# An antibody Fv against a Leptotrichiaceae MazF protein

The starting design was an antibody Fv with loops from both chains resting on the target, the Leptotrichiaceae protein annotated as transcriptional modulator of MazE/toxin, MazF. All structures here were predicted, and each outcome came from computation rather than measured affinity.

Target sequence: MSYKKYEILLINYDPFVGTEITKTRPNIVISSDIYNKLSNQLIAAPITSVHRQWGTRIDIDTKKTKGQIALDQMRSISSVRIVKKLDTLKDEETKKKITETLEIIFE

Starting design: VH: QVQLVQSGAEVKKPGASVKVSCKASGYTAPIPLIHWVRQAPGQRLEWMGWIHLNSGATRYSQKFQDRVTITRDTSTTTAYMELSSLRSEDTAVYYCALELHLDDTSVEVIWGQGTMVTVSS VL: DIVMTQSPDSLAVSLGERATINCKSSQSLQIPGANMNYLAWYQQKPGQPPNLLIYWASDRASGVPDRFSGSGSGTDFTLTISSLQAEDVAVYYCHQDNPSSQTFGGGTKVEIK

Folding the sequences together gives this model.
């Protein structure tokens, strides 16, 4: 079972069997469909309501989500942490910004 | 067509355990959550926990976490709920419910038929 | 746990008239970073399992007639049946469905007046 690039997923950051208060946040999948299919993990960046004027922050406004994609906080996420699908990013201009920003980060 | 079929009614004595099965079929979504929810006669619905059928991740209600174990068998797409140390107040209909997140971002929740568990001496 | 309070406990409405059910949570149900709330509405008829009507506070589930609508955010939510039909006689539950811990309201019984 695989997740798609640009899906917006609700991800649980709590330990799998821990007792701490659950912190669940929307995240956008930035890893490719091929990577996601071959792995039980994916690379995703959280969507935050806290706005920053940083080059690694990209505004997002979909039907279900609004805020900034925090590419500076991207991480590898185990599939066990995915609990809901919220939306899918379809705006091509925003997708292009994500790709360009990732190229800058890893240049 | 998506279906959930639960195991049959059970009569148990106080202190025993019960294990209810829920077989899911006919779905094709990547995030299939099975919830366990009970309803005592004349009472509100009460959430017990969920399991992610593909990843095996679980979450339990604080009220039930010491007595409930939710498991799955991926080969048969079946979830199980085991409740231990039964008391008379555990008499209820136990439902499983499949929460699906579809490709068009819509949500479906399909319920099993329910399993009556009666706890009496 | 988040306490869910429904009002009224029961409601009698004439056929074709509007029915309004309120649900209040003890804490905000808003999903951080999203324009969404962890709030669903269910219909349950006697001897049957619940049936999903509304999810994320306002999204109608597939196959649910458009006379059912959900509204509200944060802590205050409403289910509206714009023109009550005979088949709408049921108990209605709000459900906060935060993945960490979930709670149902006490239910509202809707009857034909």
């Amino acid at each position: 079972m695989s997740y798609k690039k640009y899906e917006i997923l609700l991800i649980n950051y709590d330990p799998f069997v821990g007792t701490e208060i659950t912190k669940t946040r929307p995240n956008i999948v930035i890893s490719s469909d091929i990577y996601n299919k071959l792995s039980n993990q994916l690379i995703a960046a959280p969507i935050t309501s806290v706005h920053r004027q940083w080059g690694t922050r990209i505004d997002i406004d979909t039907k279900k989500t609004k805020g900034q994609i925090a590419l500076d906080q991207m991480r590898s996420i185990s599939s066990v942490r995915i609990v809901k699908k919220l939306d899918t990013l379809k705006d091509e201009e925003t997708k292009k910004k994500i790709t360009e920003t990732l190229e800058i980060i890893f240049e | 067509q998506v279906q959930l079929v639960q195991s049959g009614a059970e009569v148990k004595k106080p202190g025993a355990s019960v294990k209810v099965s829920c077989k899911a079929s006919g779905y094709t979504a990547p995030i299939p959550l099975i919830h366990w929810v009970r309803q005592a006669p004349g009472q509100r619905l009460e959430w017990m926990g969920w399991i992610h059928l593909n990843s095996g991740a679980t979450r339990y209600s604080q009220k039930f976490q010491d007595r409930v174990t939710i498991t799955r068998d991926t080969s048969t797409t079946t979830a199980y709920m085991e409740l231990s140390s039964l008391r008379s107040e555990d008499t209820a209909v136990y439902y499983c419910a499949l929460e699906l997140h579809l490709d068009d971002t819509s949500v479906e929740v399909i319920w099993g038929q329910g399993t009556m568990v009666t706890v009496s001496s | 746990d988040i306490v869910m309070t429904q009002s009224p406990d029961s409601l009698a409405v004439s056929l074709g008239e509007r029915a309004t059910i309120n649900c209040k949570s003890s804490q905000s149900l808003q999903i951080p970073g999203a324009n969404m709330n962890y709030l669903a509405w269910y219909q349950q008829k006697p001897g049957q399992p619940p049936n999903l009507l509304i999810y994320w506070a306002s999204d109608r589930a597939s196959g649910v007639p458009d006379r059912f609508s959900g509204s509200g955010s944060g802590t205050d939510f409403t289910l509206t049946i714009s023109s009550l039909q005979a088949e709408d006689v049921a108990v209605y539950y709000c459900h906060q469905d935060n993945p960490s811990s979930q709670t149902f309201g006490g239910g509202t019984k809707v009857e034909i007046k």

Numbering runs sequentially along each chain, without an antibody numbering scheme. Heavy-chain loops covered target Tyr3 and the stretch from Val80 to Asp87, with heavy-chain Glu99 forming a salt bridge to Lys84. Light-chain loops met target Leu10, Lys64 and Leu86.

## 1. Heavy-chain p.Ile31Gln and p.Thr58Ala

Computed binding was essentially unchanged, and the starting design remained the current lead. In CDR-H1, Ile31 had touched target Tyr3, Ile82, Lys84 and Lys85, whereas glutamine kept only Tyr3. Neighboring Pro30 lost its contacts, and CDR-H2 position 58 had no steady partner either way. A new salt bridge between heavy-chain Asp103 and target Lys85 may have compensated.

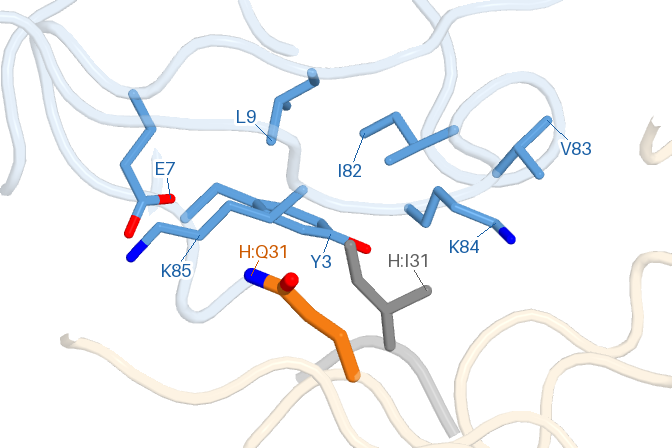
Heavy-chain p.Ile31Gln near target Tyr3 and Lys84, with the old side chain gray, the new one orange and target residues blue. Dashes in these pictures mark polar contacts in a single prediction; the text follows the consensus of the predictions, so the two can differ.

## 2. Heavy-chain p.Ala57Met and p.Thr105Asp

The modelled interaction got stronger, making this the current lead. In CDR-H3, Thr105 had simply rested against target Asp87. Aspartate added a salt bridge to Lys85 and hydrogen bonds to Thr88, which plausibly outweighed repulsion from Asp87. In CDR-H2, methionine reached target Val83 where alanine had only grazed Val80, so either mutation could have helped.

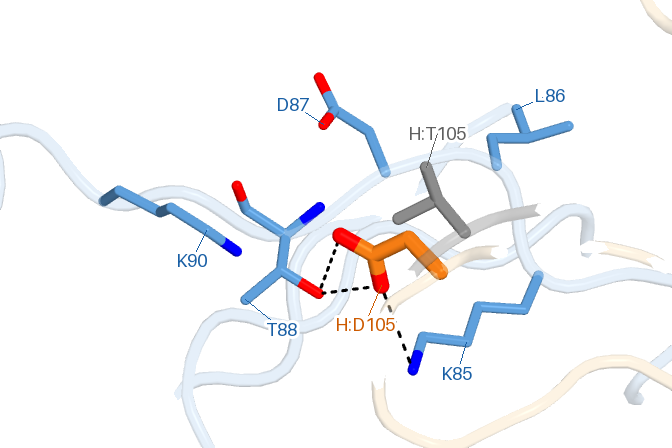
Heavy-chain p.Thr105Asp beside target Lys85, Asp87 and Thr88.

## 3. Light-chain p.Ala34Met and p.Tyr38Leu

Computed binding went up sharply, and both CDR-L1 mutations joined the current lead. Ala34 had scarcely reached target Lys64, but methionine lay against Ile8, Pro26, Thr65 and Leu86. A flexible, nonpolar side chain should suit that largely hydrophobic patch. Leu38 also settled against target Lys84, which tyrosine had only brushed, so the credit could not be divided.

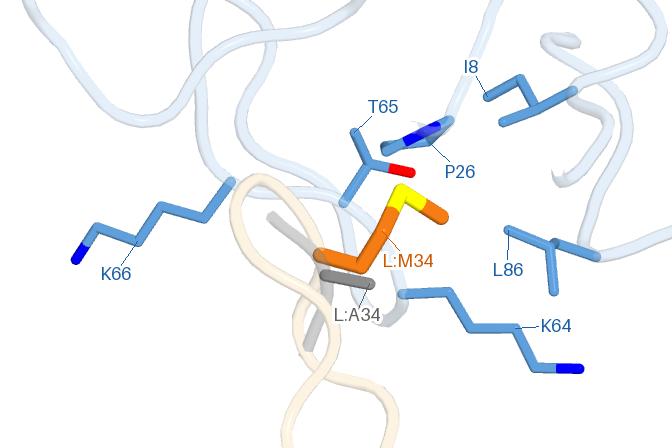
Light-chain p.Ala34Met among target Ile8, Pro26, Thr65 and Leu86.

## 4. Heavy-chain p.Met57Ala and light-chain p.Met34Ala

This pair ranked far lower than the current lead and was dropped. Light-chain Ala34 gave up methionine's packing, and nearby Ile31 lost target Pro26 and Leu86. Heavy-chain Met57 had made only marginal contacts in the lead, and its replacement touched target Val80. The vacated hydrophobic patch was therefore the likelier cause.

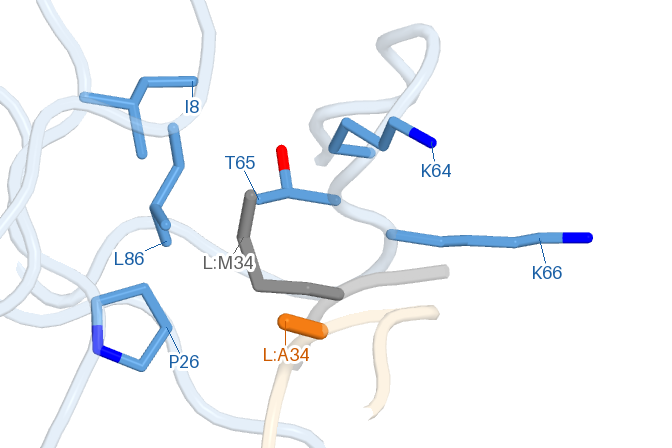
Light-chain p.Met34Ala facing target Ile8, Pro26 and Leu86.

## 5. Light-chain p.Gly33Phe and p.Ser101Trp

Together these were computed to be unfavorable, so the current lead stayed. Phe33 kept glycine's backbone hydrogen bond to target Lys66 and added packing on Pro26, Ile47, Thr48 and Ser49. In CDR-L3, Trp101 reached target Thr19, where serine had no steady contact. Light-chain Asn35 lost its bond to target Thr62, but the contacts did not clearly explain the decline.

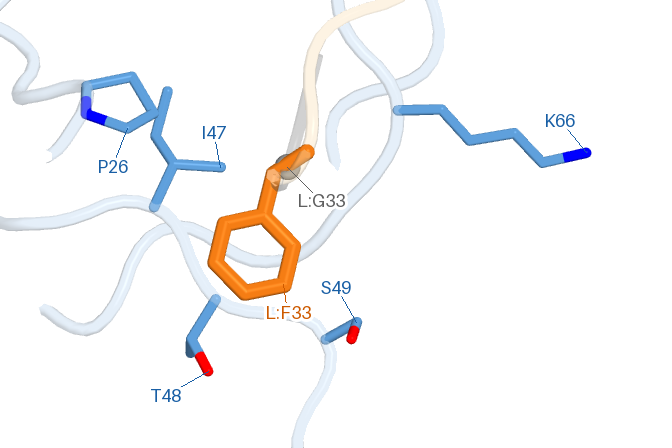
Light-chain p.Gly33Phe near target Pro26, Ile47 and Lys66.

## 6. Heavy-chain p.Asp105Gln and light-chain p.Ile31Tyr

The modelled interaction became much weaker, and neither mutation was kept. Neutral Gln105 lost the salt bridge to target Lys85 and the hydrogen bonds to Thr88. Heavy-chain Leu102 and Asp103 also lost their backbone bonds to Lys85, suggesting that aspartate had anchored the loop. Light-chain Tyr31 exchanged target Pro26 for Leu10 while keeping Leu86, and may have contributed.

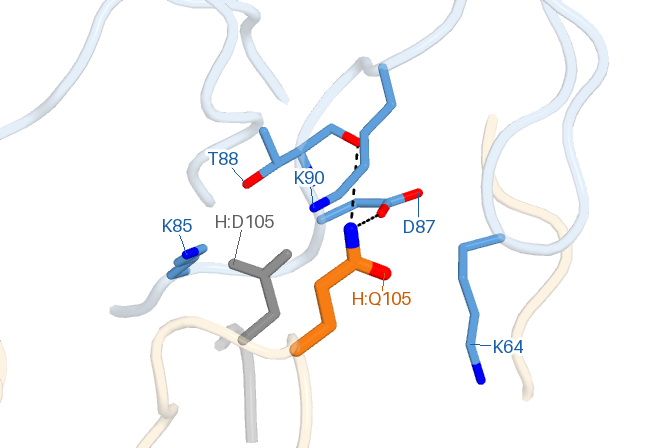
Heavy-chain p.Asp105Gln beside target Lys85, Asp87 and Thr88.

## 7. Heavy-chain p.Pro32Ala and light-chain p.Asp97Asn

This variant ranked higher and became the current lead. In CDR-L3, Asn97 gave up aspartate's salt bridge to target Lys84, while heavy-chain position 32 had no steady contact before or after. Heavy-chain His52 gained a hydrogen bond to the backbone of target Ile82. Removing proline may have let the loops settle, and Lys84 still had heavy-chain Glu99 as a partner, but the cause remained uncertain.

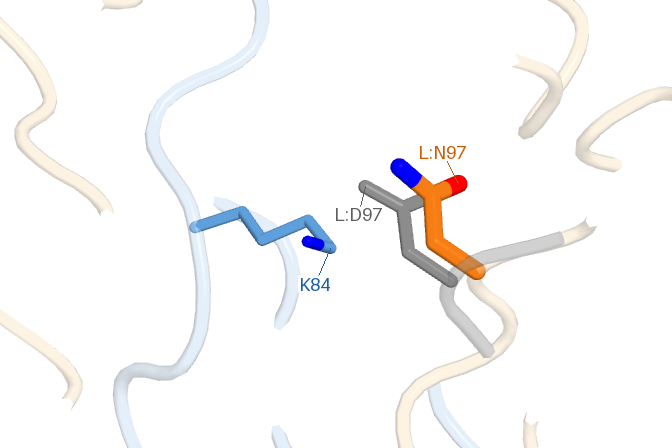
Light-chain p.Asp97Asn next to target Lys84.

## 8. Light-chain p.Met34Asp and p.Met36Ile

Computed binding fell steeply, and the current lead was retained. Asp34 hydrogen-bonded to target Thr65 but abandoned Ile8, Pro26 and Leu86, and light-chain Gly33 lost its bond to target Lys66. Ile36 preserved methionine's contacts with target Lys64 and Leu86. The probable culprit was a short, charged side chain facing a nonpolar surface.

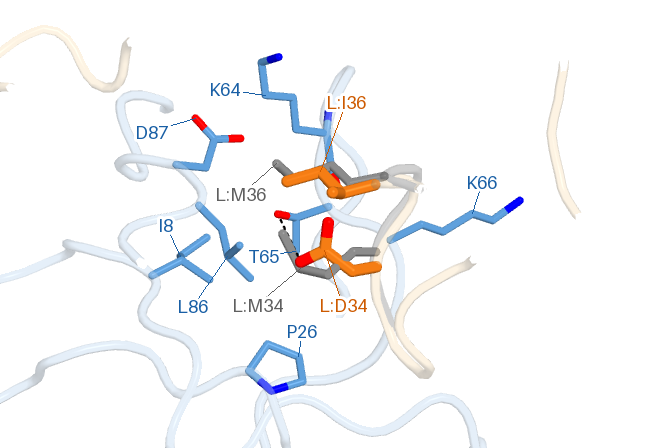
Light-chain p.Met34Asp and p.Met36Ile near target Lys64, Thr65 and Leu86.

## 9. Heavy-chain p.Met57Trp and light-chain p.Met34Gln

The combination was computed to be strongly unfavorable and was discarded. Gln34 kept target Pro26 and Thr65 and bonded to the Lys66 backbone, yet lost Ile8 and Leu86. Similar length apparently could not replace methionine's nonpolar character. However, Trp57 also traded target Asn12 for Val83 while keeping Arg81, and the whole pose shifted, which blurred the cause.

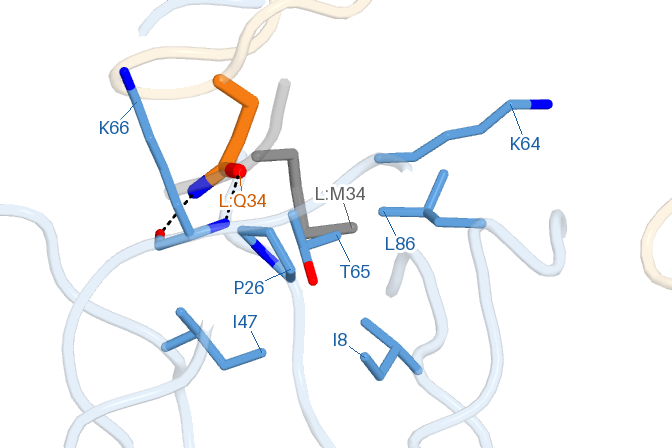
Light-chain p.Met34Gln near target Pro26, Thr65 and Lys66.

## 10. Heavy-chain p.Ile31Arg and light-chain p.Pro99Phe

The result ranked far below the current lead and was set aside. Arg31 gained a salt bridge to target Glu7 but, of isoleucine's partners, kept only Tyr3. In CDR-L3, Phe99 kept target Val83 while swapping Leu10 and Lys84 for Asn12 and Thr24. Heavy-chain bonds to the target backbone at Ile82 and Thr88 also disappeared. Since glutamine at heavy-chain 31 had been tolerated, arginine's charge or the replacement of proline may have mattered more than isoleucine's lost packing.

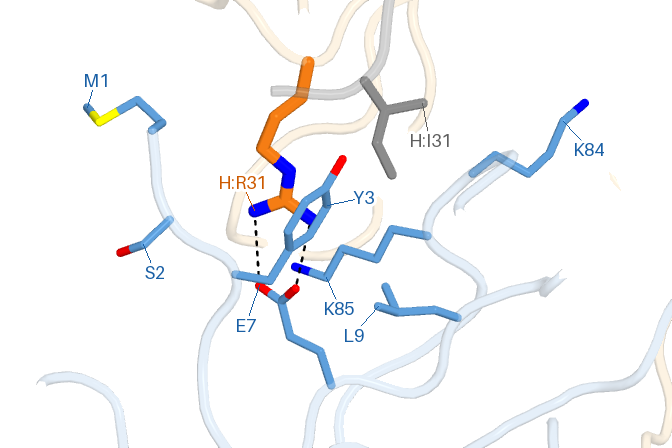
Heavy-chain p.Ile31Arg near target Tyr3, Glu7 and Lys84.

## 11. Heavy-chain p.Pro30Ala and light-chain p.Asn35Val

Computed binding went down, leaving the current lead in place. Ala30 barely reached target Tyr3, against which proline had packed. In CDR-L1, Val35 kept the packing and backbone bond with target Lys64, but lacked asparagine's amide for bonding to the Thr62 and Lys63 backbone. Either mutation could have been responsible.

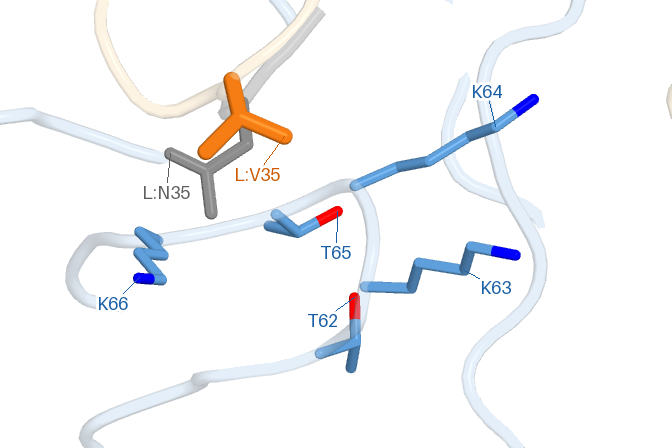
Light-chain p.Asn35Val beside target Thr62, Lys63 and Lys64.

## 12. Heavy-chain p.Ile31Thr and p.Ser55Leu

The modelled interaction weakened, and the pair was not carried forward. Thr31 replaced isoleucine's broad packing with a hydrogen bond to target Tyr3. In CDR-H2, Leu55 touched target Val80 as serine had, while nearby His52 lost its bond to target Ile82. Given the tolerance for glutamine at 31, a disturbed CDR-H2 was also a plausible explanation.

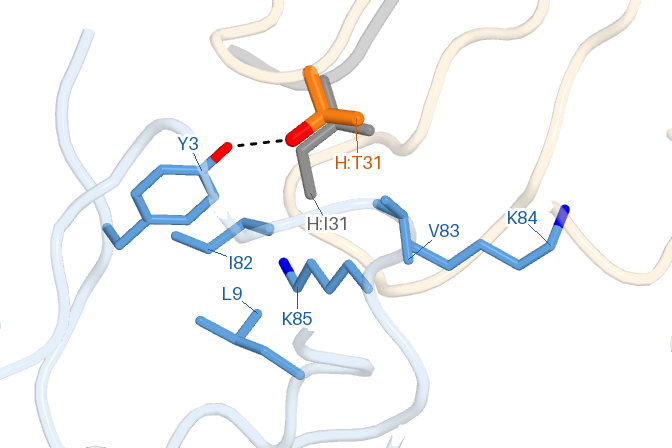
Heavy-chain p.Ile31Thr near target Tyr3, Ile82 and Lys84.

## 13. Heavy-chain p.Arg59Asp and light-chain p.Gly33Asn

This design ranked lower, so the current lead stood. In CDR-H2, Asp59 lost arginine's hydrogen bond to target Thr22. Asn33 added packing on target Ile47, Thr48 and Ser49 and another bond to Lys66, but the pose shifted. As with phenylalanine, light-chain Asn35 lost target Thr62, hinting that glycine better suited the loop's shape.

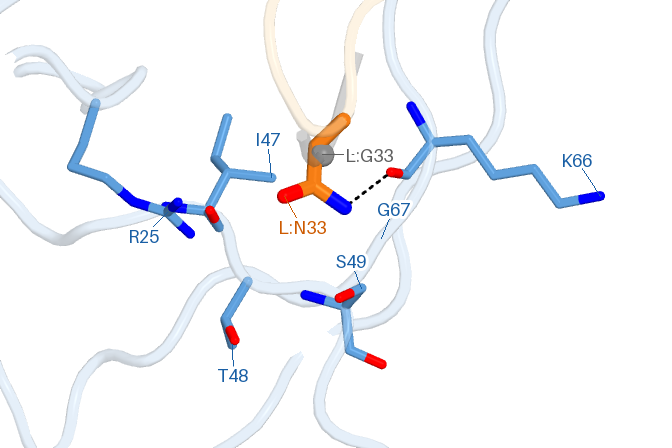
Light-chain p.Gly33Asn near target Ile47, Ser49 and Lys66.

## 14. Light-chain p.Asn35Ala and p.Ser100Lys

Computed binding held about level, and the current lead was kept. Ala35 lost the bonds to target Thr62 and Lys63 but retained its contacts with Lys64. In CDR-L3, lysine skimmed target Ile21 and Thr22, just as serine had. Asparagine's side-chain bonds thus seemed dispensable, so trial 11 more likely reflected valine's branching or the loss of heavy-chain Pro30.

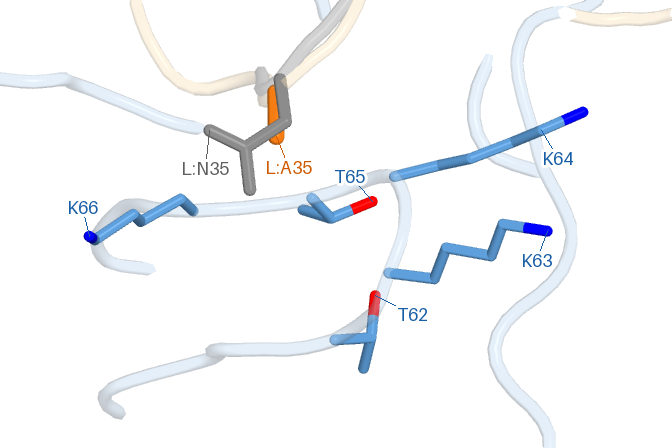
Light-chain p.Asn35Ala beside target Thr62, Lys63 and Lys64.

## The final design and the target's preferences

The best design came from trial 7 and ranked far higher than the start, with a confidently predicted interface. It carried heavy-chain p.Pro32Ala, p.Ala57Met and p.Thr105Asp, and light-chain p.Ala34Met, p.Tyr38Leu and p.Asp97Asn.

Final design: VH: QVQLVQSGAEVKKPGASVKVSCKASGYTAPIALIHWVRQAPGQRLEWMGWIHLNSGMTRYSQKFQDRVTITRDTSTTTAYMELSSLRSEDTAVYYCALELHLDDDSVEVIWGQGTMVTVSS VL: DIVMTQSPDSLAVSLGERATINCKSSQSLQIPGMNMNLLAWYQQKPGQPPNLLIYWASDRASGVPDRFSGSGSGTDFTLTISSLQAEDVAVYYCHQNNPSSQTFGGGTKVEIK

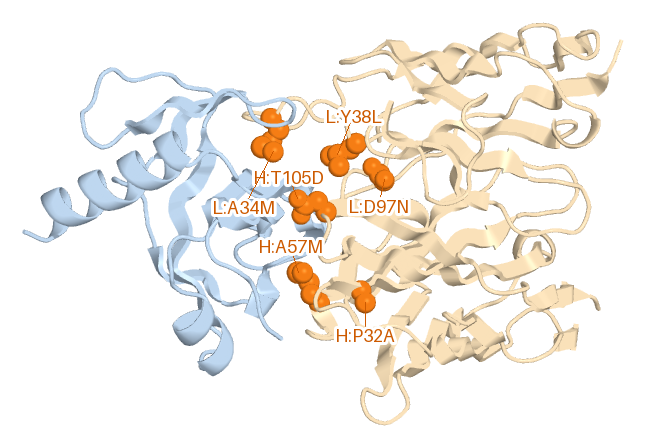
The final complex, with the target pale blue, the binder pale orange and side chains that differ from the start as orange spheres.

Because mutations came in pairs, preferences at single positions remained inferences. The predictions most clearly favored a long, nonpolar methionine at light-chain 34, covering target Ile8, Pro26 and Leu86, and an aspartate at heavy-chain 105, engaging target Lys85 and Thr88. Around these, the best design held target Lys84 with heavy-chain Glu99, and target Lys64 with light-chain Asp59 and the backbone of light-chain 35.

The predictions also leaned toward keeping glycine at light-chain 33, proline at light-chain 99 and heavy-chain 30, and isoleucine at heavy-chain 31, although glutamine was tolerated there. They disfavored small or polar residues at light-chain 34, a neutral replacement for heavy-chain Asp105, and extra contacts or salt bridges gained at the expense of the existing fit.